Flavodoxin from Geoglobus was the target, and the binder was a nanobody.

Target sequence: MAEVLFFSYTGNSKRIADAIAERFNLKVREIVPKLSLPYPAWLLLSFIPNLGVPVKEVEVRSDRVVLCFPKWTFNCPPVTSLIKSGTLRGRRVFLITTYGGWRGEQYLRGYAKMLERRGAKVEGMRLVKRSEVEDVLSDGGFFDDLEKFLGQRVK
Starting nanobody, the first reference: QVQLQESGGGLVQAGGSLRLSCAASGTISSIVFRGWYRQAPGKERELVAGIFISGGILYADSVKGRFTISRDNAKNTVYLQMNSLKPEDTAVYYCAVVLILDGDFENGEDYWGQGTQVTVSS

In silico complex, binder last:
């Protein structure tokens, strides 16, 4: 059983999350910060690595989770808070980050390490350049790794 | 492309002071943030202090009141004055800058110095 969690401010991660949920008939849940902040405030907080901000409670019921979120400079604080809360302990996670094209792999490996310290198992990672979201969703191949993660032996 | 040159680290007794310097060269006109980060063995990298192009300044709670960040725009250099040093301040200190291209804050580029060791003995 699987579900999609996402955080999105500009809509790119939401579009990816919705496409995955539709393709695989999965529930999708938004990670919602308790405080509404303007974009410049989020950018400022992103310069502080490992900082979390309070988020509304998210009840995860599945053993497999696809987690979609953007790369901000060094940190996406709502996602950091979700991971530090232990919500994903004992679960298998596939990470997807939408980004601008700079150092995305290092960013995702940092989150994978954070997740594993909190008892999750990271089984896949994917970067999607935000200028290429539509191309990625229309050209295929993007979904191959997700099919493996979700246990899809579709023929 | 930006190159960063750090200096000023070393060994010091608790209660002592050090001044770190980070000179930037290359394509520096798009720099919006300059900062100092540190990483102790077995710990994650953390922000120590940062200064935005707007003049805004951030400090980690653990160094507030003891450390001061400043800049010399003529030399494209940022400084970290570290007073009242504690053994807990022992780490490799990294200078970092962030450039924002095309006015798109999610399209930022970060550049790092090679790090300078600060060791505070008790």
């Amino acid at each position: 059983m699987a579900e999609v969690l996402f955080f999105s401010y500009t809509g790119n991660s939401k579009r990816i999350a919705d496409a995955i949920a539709e393709r695989f008939n999965l529930k999708v849940r938004e990670i919602v910060p308790k405080l509404s902040l303007p974009y410049p405030a989020w950018l400022l907080l992103s310069f502080i690595p490992n900082l979390g901000v309070p988020v509304k409670e998210v009840e995860v019921r599945s053993d497999r989770v696809v987690l979609c979120f953007p790369k901000w400079t060094f940190n996406c604080p709502p996602v950091t808070s979700l991971i530090k809360s232990g919500t994903l302990r004992g679960r298998r996670v596939f990470l997807i980050t939408t980004y601008g094209g700079w150092r995305g792999e290092q960013y995702l490996r940092g989150y994978a390490k954070m997740l594993e310290r909190r008892g999750a198992k990271v089984e896949g990672m994917r970067l999607v350049k935000r200028s290429e979201v539509e191309d990625v969703l229309s050209d295929g191949g993007f979904f191959d790794d997700l099919e493996k993660f979700l246990g899809q032996r579709v023929k | 492309q930006v190159q960063l040159q750090e200096s000023g680290g070393g060994l010091v007794q608790a209660g002592g002071s050090l001044r770190l310097s980070c000179a930037a060269s290359g394509t520096i006109s798009s720099i919006v943030f300059r900062g100092w980060y540190r990483q102790a063995p077995g710990k994650e990298r953390e922000l120590v202090a940062g200064i935005f192009i707007s003049g805004g300044i951030l400090y980690a709670d653990s160094v507030k009141g003891r450390f001061t960040i400043s800049r010399d725009n003529a030399k494209n250099t940022v400084y970290l004055q570290m007073n009242s040093l504690k053994p807990e301040d022992t780490a490799v200190y990294y200078c970092a800058v962030v450039l924002i291209l095309d006015g798109d804050f999610e399209n930022g580029e970060d550049y790092w110095g090679q790090g300078t060791q600060v060791t505070v003995s008790s």

The structures were modelled, not measured, and each verdict on binding is also a computed one, resting on how a structure prediction model rated the interface.

The first variant carried two replacements in the third binding loop (CDR3): threonine in place of Asn107 and leucine in place of Asp110. It ranked far lower than the starting design, which stayed the reference. Asp110 had made a salt bridge with the target's Arg103, hydrogen bonds to Trp102 and a packing contact with Phe74, while Asn107 had hardly met the target. The variant gave no dependable pose, so its new contacts can't be read. Leucine has neither a charge nor an aromatic ring to offer there, which may have contributed.

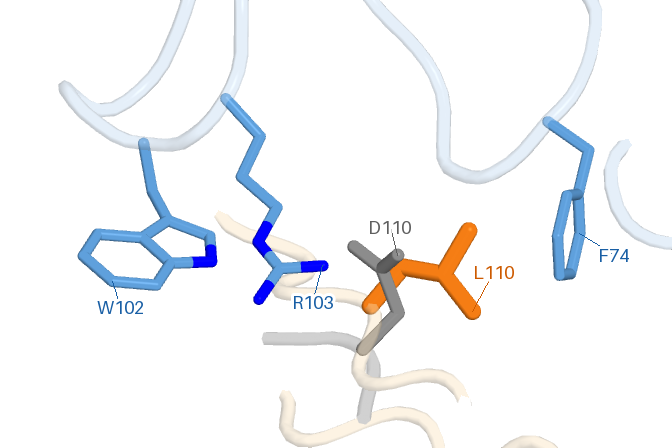
Leucine in place of Asp110, with the target's Phe74, Trp102 and Arg103; the old side chain is gray, the new one orange and the target blue. The close-ups each come from a single predicted structure, whose polar contacts are dashed; the discussion ignores those that don't recur across predictions.

The second variant put proline in place of Phe105 and phenylalanine in place of Asp110, both in CDR3. Predicted binding was far weaker, and the reference stood. Phe105 had packed on the target's Tyr39 and Leu43, and Asp110 had held Arg103 and Trp102. No reliable placement came out of the model. Proline is rigid and lacks an aromatic ring, so it may have disturbed the loop, but the two replacements were not separated.

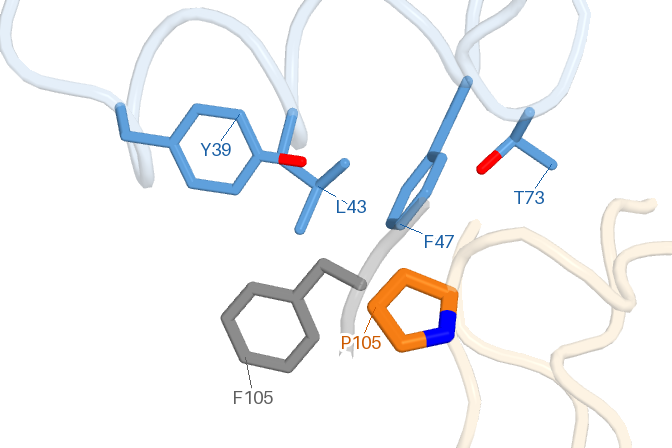
Proline in place of Phe105, with the target's Tyr39, Leu43, Phe47 and Thr73.

Four CDR3 replacements came next: valine in place of Asp104, glutamine in place of Phe105, isoleucine in place of Glu109 and phenylalanine in place of Tyr111. This variant also ranked far below the unchanged reference. Asp104 had formed a salt bridge with the target's Arg130, Phe105 had covered Tyr39 and Leu43, and Glu109 and Tyr111 had both packed on Trp102. The new interface could not be modelled with confidence. Valine has no charge to pair with Arg130, one plausible cost among four changes.

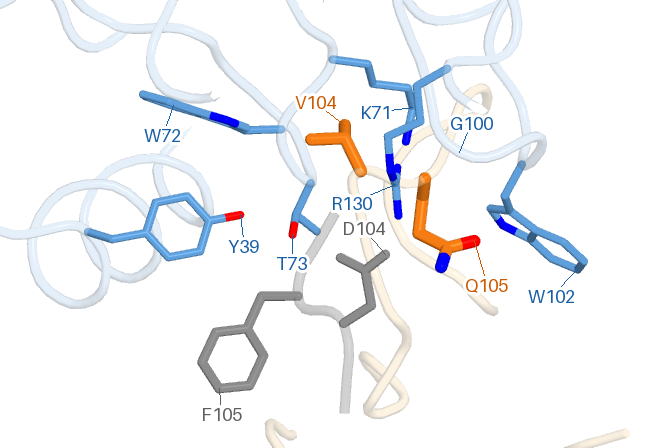
Glutamine in place of Phe105 and valine in place of Asp104, laid onto the earlier design's pose, with the target's Tyr39, Lys71, Trp72, Thr73, Gly100, Trp102 and Arg130.

Another variant combined tryptophan in place of Phe52 in CDR2 with three CDR3 replacements: arginine in place of Phe105, lysine in place of Asn107 and leucine in place of Asp110. Binding was predicted to be far weaker, so nothing was carried forward. The binder shifted on the target. Trp52 packed on Leu44, Leu45 and Ile48, Arg105 kept Tyr39 and Leu43 and added hydrogen bonds, and Lys107 reached Trp102. Leu110, however, kept only Phe74, and the binder's framework Tyr37 lost its contacts with Phe47, Pro49 and Phe74. The added positive charges sat poorly, perhaps, near a target surface that already holds Arg103 and Arg130.

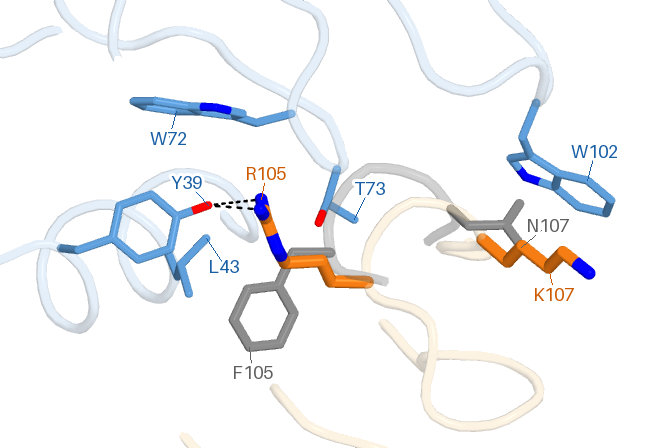
Arginine in place of Phe105 and lysine in place of Asn107, the old binder laid onto the new pose, with the target's Tyr39, Leu43, Trp72, Thr73 and Trp102.

The following variant had isoleucine in place of Leu58 in CDR2, and in CDR3 isoleucine in place of Glu109, lysine in place of Asp110 and aspartate in place of Tyr111. It fell far below the reference, which was kept. Leu58 had packed on the target's Leu44 and Ile48, and the three CDR3 residues had gathered around Trp102. The model settled on no trustworthy arrangement. Lysine at 110 would set a positive charge where Asp110 had paired with Arg103, and like charges repel, a likely part of the drop.

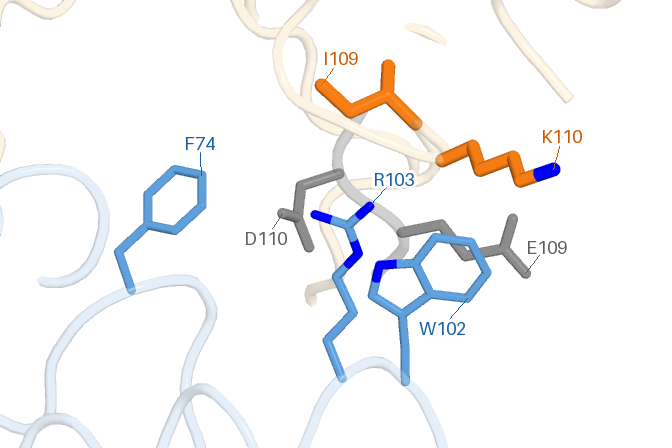
Lysine in place of Asp110 and isoleucine in place of Glu109, laid onto the earlier design's pose, with the target's Phe74, Trp102 and Arg103.

Four more CDR3 replacements were then made together: tyrosine in place of Glu106, histidine in place of Asn107, asparagine in place of Asp110 and valine in place of Tyr111. The result ranked far lower, again leaving the reference as it was. Glu106 had hydrogen-bonded to the target's Trp72 and formed a salt bridge with Arg130, and Tyr111 had packed on Trp102. How the new residues sat remained unclear. Two acidic side chains became uncharged beside target arginines, which may have weakened the predicted attraction.

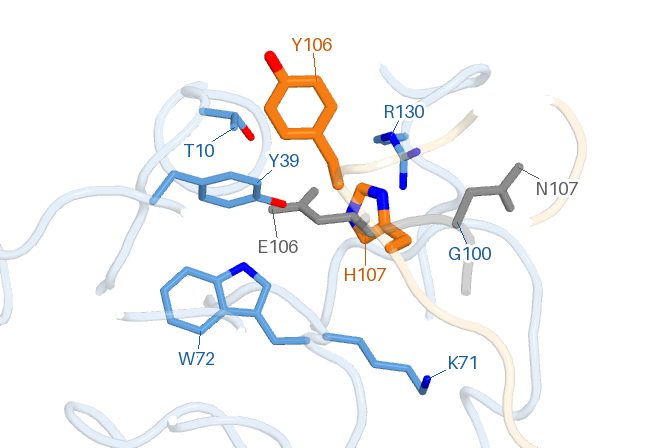
Tyrosine in place of Glu106 and histidine in place of Asn107, laid onto the earlier design's pose, with the target's Thr10, Tyr39, Lys71, Trp72, Gly100 and Arg130.

A smaller variant paired leucine in place of Phe105 with tyrosine in place of Glu106. Predicted binding was weaker, and the starting design stayed the reference. Leu105 kept Leu43 and gained a backbone hydrogen bond to Tyr39, but no longer packed on that ring. Tyr106 packed on the target's Thr10, Trp72 and Arg130. Being uncharged, it could not replace the salt bridge between Glu106 and Arg130, a probable part of the loss.

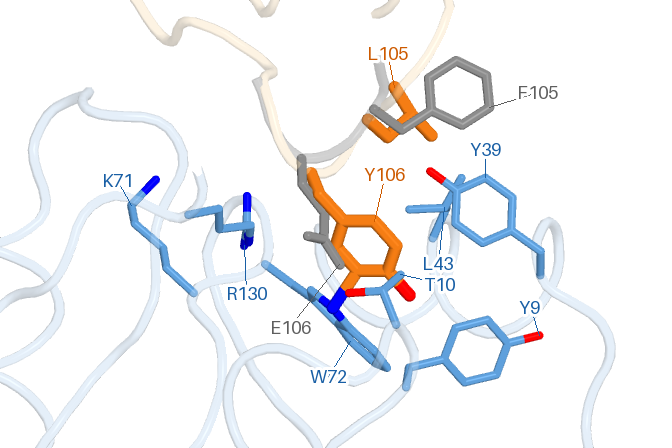
Tyrosine in place of Glu106 and leucine in place of Phe105, with the target's Tyr9, Thr10, Tyr39, Leu43, Lys71, Trp72 and Arg130.

Phenylalanine in place of Leu58 in CDR2 was tried with tryptophan in place of Gly108 in CDR3. The variant ranked lower and was not carried forward. Trp108 packed on the target's Leu43, Phe47 and Thr73, where Gly108 had made little contact. Meanwhile Phe58 lost Leu44, and the binder's Phe105 lost Leu43. The bulky tryptophan may have crowded its neighbor.

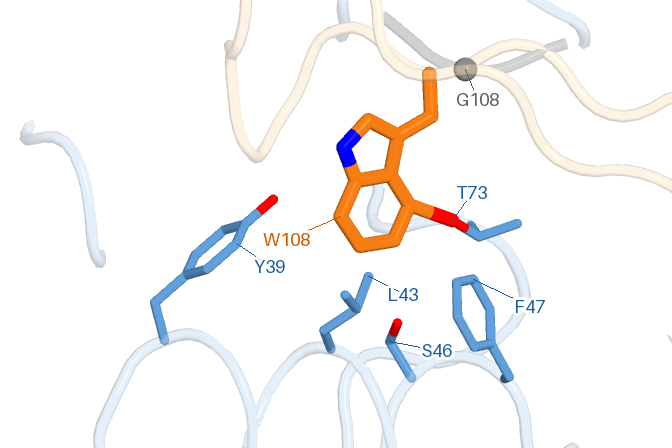
Tryptophan in place of Gly108, with the target's Tyr39, Leu43, Ser46, Phe47 and Thr73.

Next came tryptophan in place of Phe33 in CDR1 and arginine in place of Glu109 in CDR3. Predicted binding was stronger, and this variant became the new reference. Phe33 had packed on the target's Phe47; Trp33 kept that contact and added Leu44. Arg109 packed on Trp102, just as Glu109 had. The wider aromatic side chain probably suited this greasy patch, though the arginine's share is unknown.

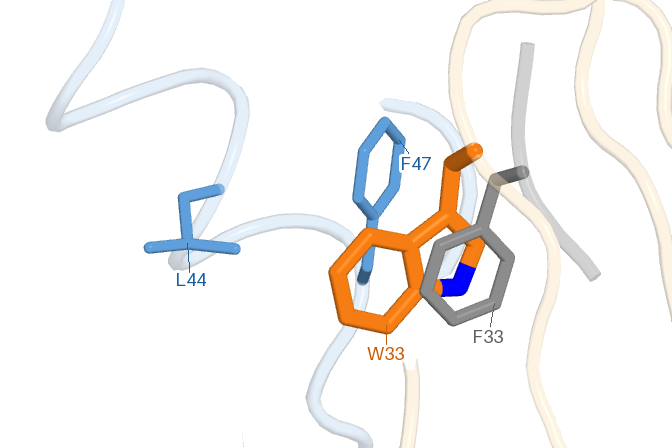
Tryptophan in place of Phe33, with the target's Leu44 and Phe47.

On this new reference, glutamine replaced Asp104 and tyrosine replaced Glu106. The variant ranked lower, and the reference held. Here Glu106 hydrogen-bonded to the target's Thr10 and Asn12 and packed on Pro70; Tyr106 packed on Thr10 and Arg130 instead. Gln104 gained a backbone hydrogen bond to Tyr39 but, having no charge, could not keep Asp104's salt bridge with Arg130, which may explain some of the decline.

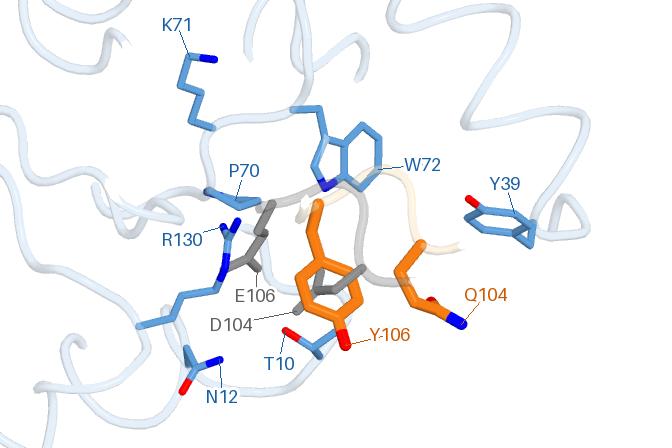
Tyrosine in place of Glu106 and glutamine in place of Asp104, with the target's Thr10, Asn12, Tyr39, Pro70, Lys71, Trp72 and Arg130.

A variant of four replacements had tyrosine in place of Trp33 in CDR1, and in CDR3 valine in place of Gly103, isoleucine in place of Gly108 and methionine in place of Arg109. Binding was predicted to be weaker, and none of the four was kept. Tyr33 held Phe47 but lost Leu44, and Val103 lost the backbone hydrogen bond to Tyr39. Ile108 gained Leu43, and Met109 still packed on Trp102. Asp104's salt bridge with Arg130 also vanished. Tyrosine's smaller ring system may have covered less of the greasy patch.

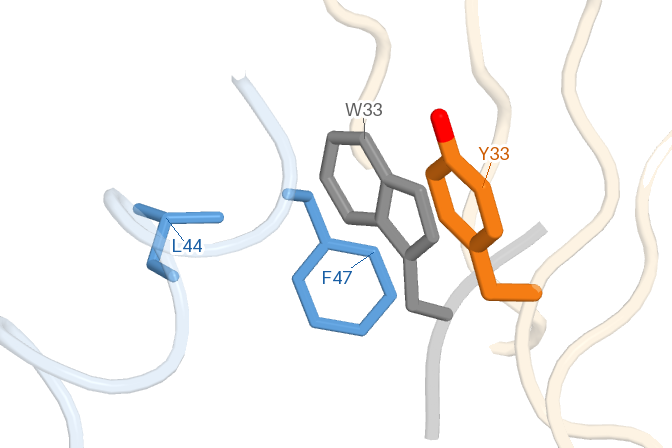
Tyrosine in place of Trp33, with the target's Leu44 and Phe47.

Then alanine replaced Phe52 in CDR2, while in CDR3 isoleucine replaced Phe105, serine replaced Asn107 and phenylalanine replaced Asp110. This variant ranked higher and became the reference. Ala52 gave up Phe52's packing on the target's Phe47. Ile105 still packed on Tyr39, Trp42, Leu43 and Trp72, losing only Tyr9, and Ser107 stayed marginal. Phe110 gave up Asp110's salt bridge with Arg103 for packing on Thr73, Phe74, Trp102 and Arg103. That large aromatic side chain suits such neighbors, but the gain belongs to the set of four.

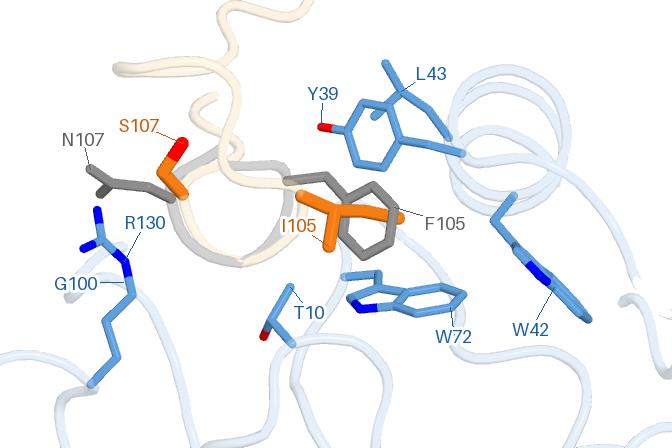
Isoleucine in place of Phe105 and serine in place of Asn107, with the target's Thr10, Tyr39, Trp42, Leu43, Trp72, Gly100 and Arg130.

Two CDR3 replacements followed, alanine in place of Val98 and lysine in place of Leu101. Predicted binding was essentially level, and the reference was not changed. Ala98 kept the target's Phe47 but lost Thr73 and Phe74, while residue 101 had no steady contact before or after. The smaller alanine seemed to cost little here.

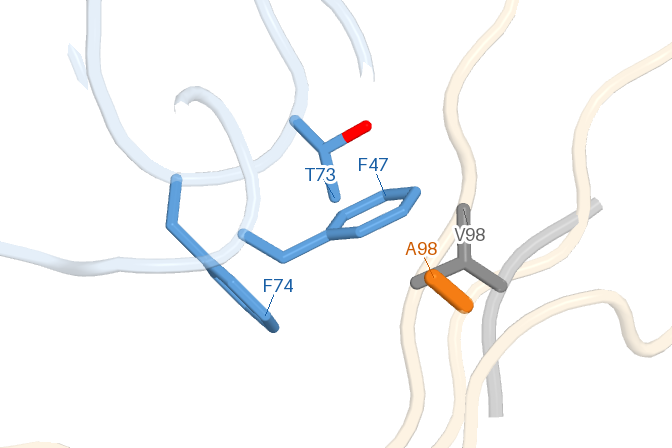
Alanine in place of Val98, with the target's Phe47, Thr73 and Phe74.

Tyrosine was next placed at two CDR3 positions, in place of Asp104 and in place of Glu106. The variant ranked far lower, so the reference remained. Asp104 had paired with the target's Arg130, and Glu106 had hydrogen-bonded to Thr10 and Asn12. No firm pose emerged. Losing both negative charges next to Arg130 probably hurt.

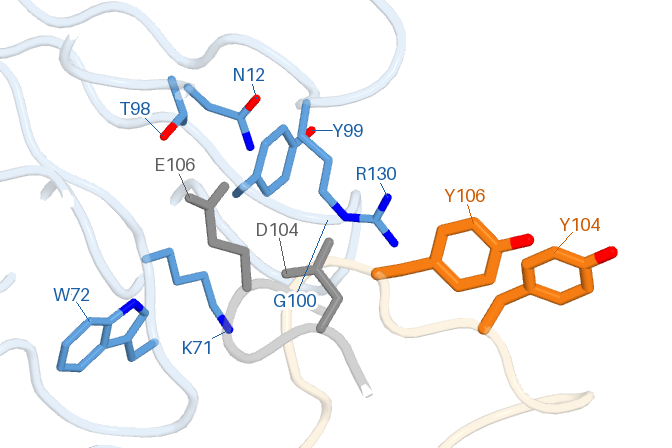
Tyrosine in place of Glu106 and of Asp104, laid onto the earlier design's pose, with the target's Asn12, Lys71, Trp72, Thr98, Tyr99, Gly100 and Arg130.

Asparagine in place of Ala52 in CDR2 was combined with tryptophan in place of Glu106 in CDR3. Binding was predicted to be far weaker, and the reference was kept. Trp106 packed on the target's Tyr9, Tyr39 and Trp72 but lost the hydrogen bonds to Thr10 and Asn12. The binder moved, costing Ile100 its contact with Leu43 and Ile105 its contact with Trp42. Tryptophan may simply have been too bulky for the spot.

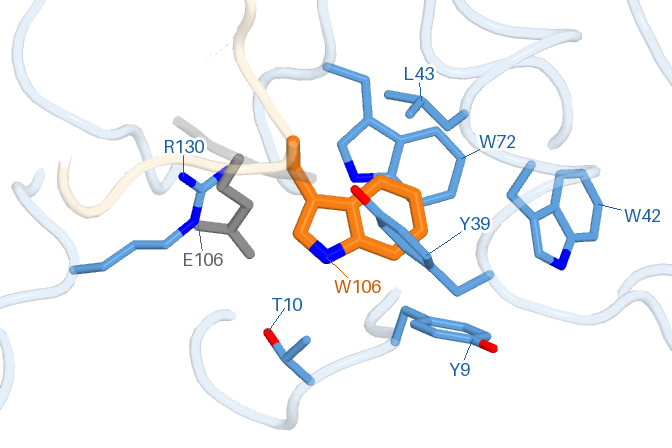
Tryptophan in place of Glu106, with the target's Tyr9, Thr10, Tyr39, Trp42, Leu43, Trp72 and Arg130.

Another set of four had serine in place of Val32 in CDR1, isoleucine in place of Gly56 in CDR2, and again alanine in place of Val98 and lysine in place of Leu101. It ranked higher and became the reference. Ile56 packed on the target's Leu44, where Gly56 had touched nothing; Ser32 lost a marginal contact with Phe47. Ile100 gained Phe47, and Ile105 regained Tyr9. Since the changes at 98 and 101 had made little difference by themselves, the gain probably involved Ile56, Ser32 or both; a greasy side chain facing Leu44 makes sense.

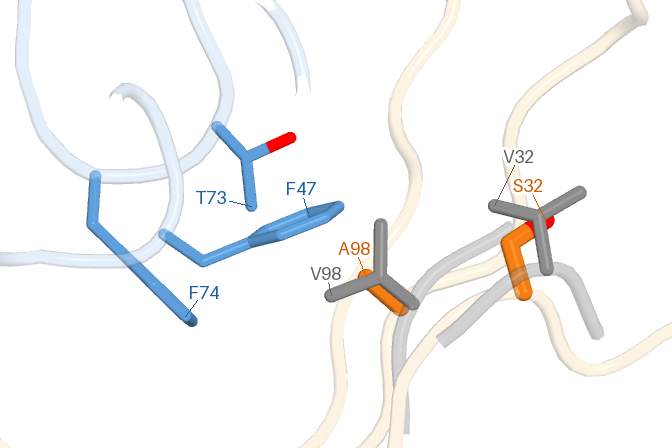
Alanine in place of Val98 and serine in place of Val32, with the target's Phe47, Thr73 and Phe74.

Serine then replaced Trp33 in CDR1 and asparagine replaced Ile56 in CDR2, with leucine in place of Ile100 and tyrosine in place of Ser107 in CDR3. The variant ranked far lower, and the reference stood. Trp33 and Ile56 had packed on the target's Leu44, and Trp33 and Ile100 on Phe47. The new contacts could not be resolved. Small, polar serine could hardly fill tryptophan's place on that greasy surface, a likely contributor.

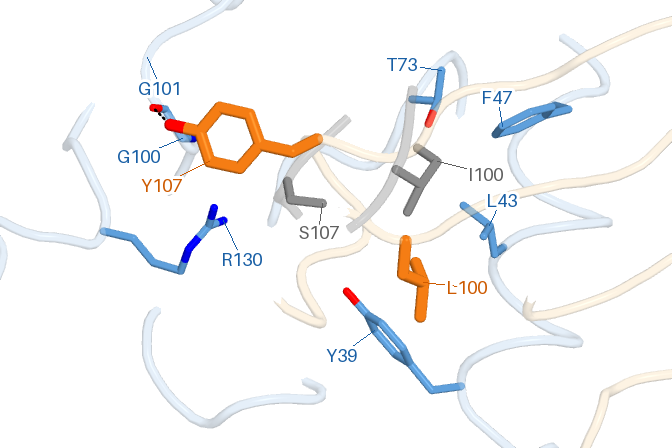
Leucine in place of Ile100 and tyrosine in place of Ser107, with the target's Tyr39, Leu43, Phe47, Thr73, Gly100, Gly101 and Arg130.

A further variant had leucine in place of Ala52 in CDR2 and serine in place of Gly103 in CDR3. Predicted binding was weaker, and neither replacement was kept. Leu52 packed on the target's Leu44, but the binder's Ile56 lost that same residue. Ser103 gained a backbone hydrogen bond to Tyr39 as Asp104 lost one. Glu44 in the framework exchanged its hydrogen bond with Asn50 for a salt bridge with Lys84. Leu52 may have competed with Ile56 for one greasy spot.

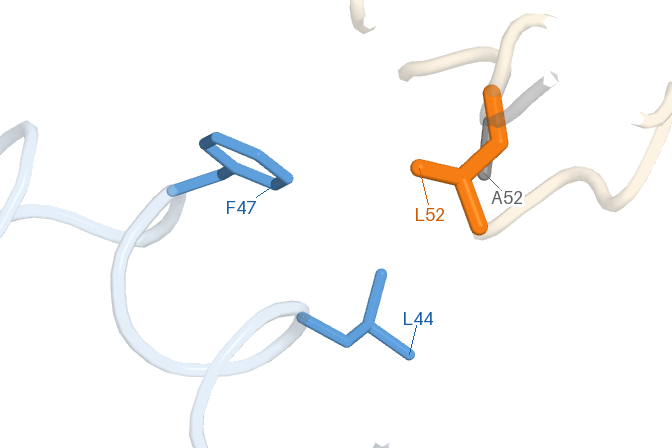
Leucine in place of Ala52, with the target's Leu44 and Phe47.

The best design overall was the reference with Ser32, Ile56, Ala98 and Lys101, built on the two earlier gains. Its predicted binding was far stronger than the starting design's, and its interface was modelled with confidence.

Final nanobody: QVQLQESGGGLVQAGGSLRLSCAASGTISSISWRGWYRQAPGKERELVAGIAISGIILYADSVKGRFTISRDNAKNTVYLQMNSLKPEDTAVYYCAVALIKDGDIESGRFYWGQGTQVTVSS

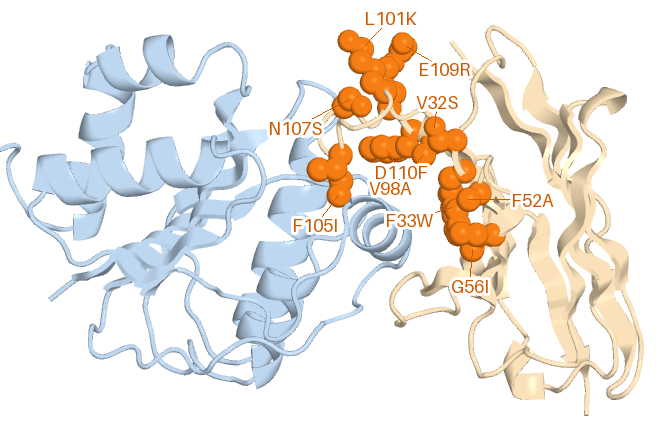
The whole final complex, target pale blue and binder pale orange, with the side chains that differ from the start as orange spheres.

Overall, the predictions favored a binder that covers the target's greasy patch at Leu43, Leu44 and Phe47 and keeps acidic side chains near Arg130. At 33 they favored tryptophan over phenylalanine, tyrosine or serine, and at 56 isoleucine over glycine or asparagine. Position 52 did best small, as alanine. At 105, isoleucine appeared in the best designs, while proline, glutamine, arginine and leucine all came with losses. Aspartate at 104 and glutamate at 106 were worth keeping: every replacement there ranked lower, including tyrosine and tryptophan at 106. At 110, phenylalanine succeeded in one set and failed beside Pro105, so its surroundings seem to matter; leucine, lysine and asparagine never accompanied a gain. Arginine at 109 and the original Tyr111 both packed on the target's Trp102 and were also favored. Most replacements were tested in company, so these remain leanings rather than isolated effects.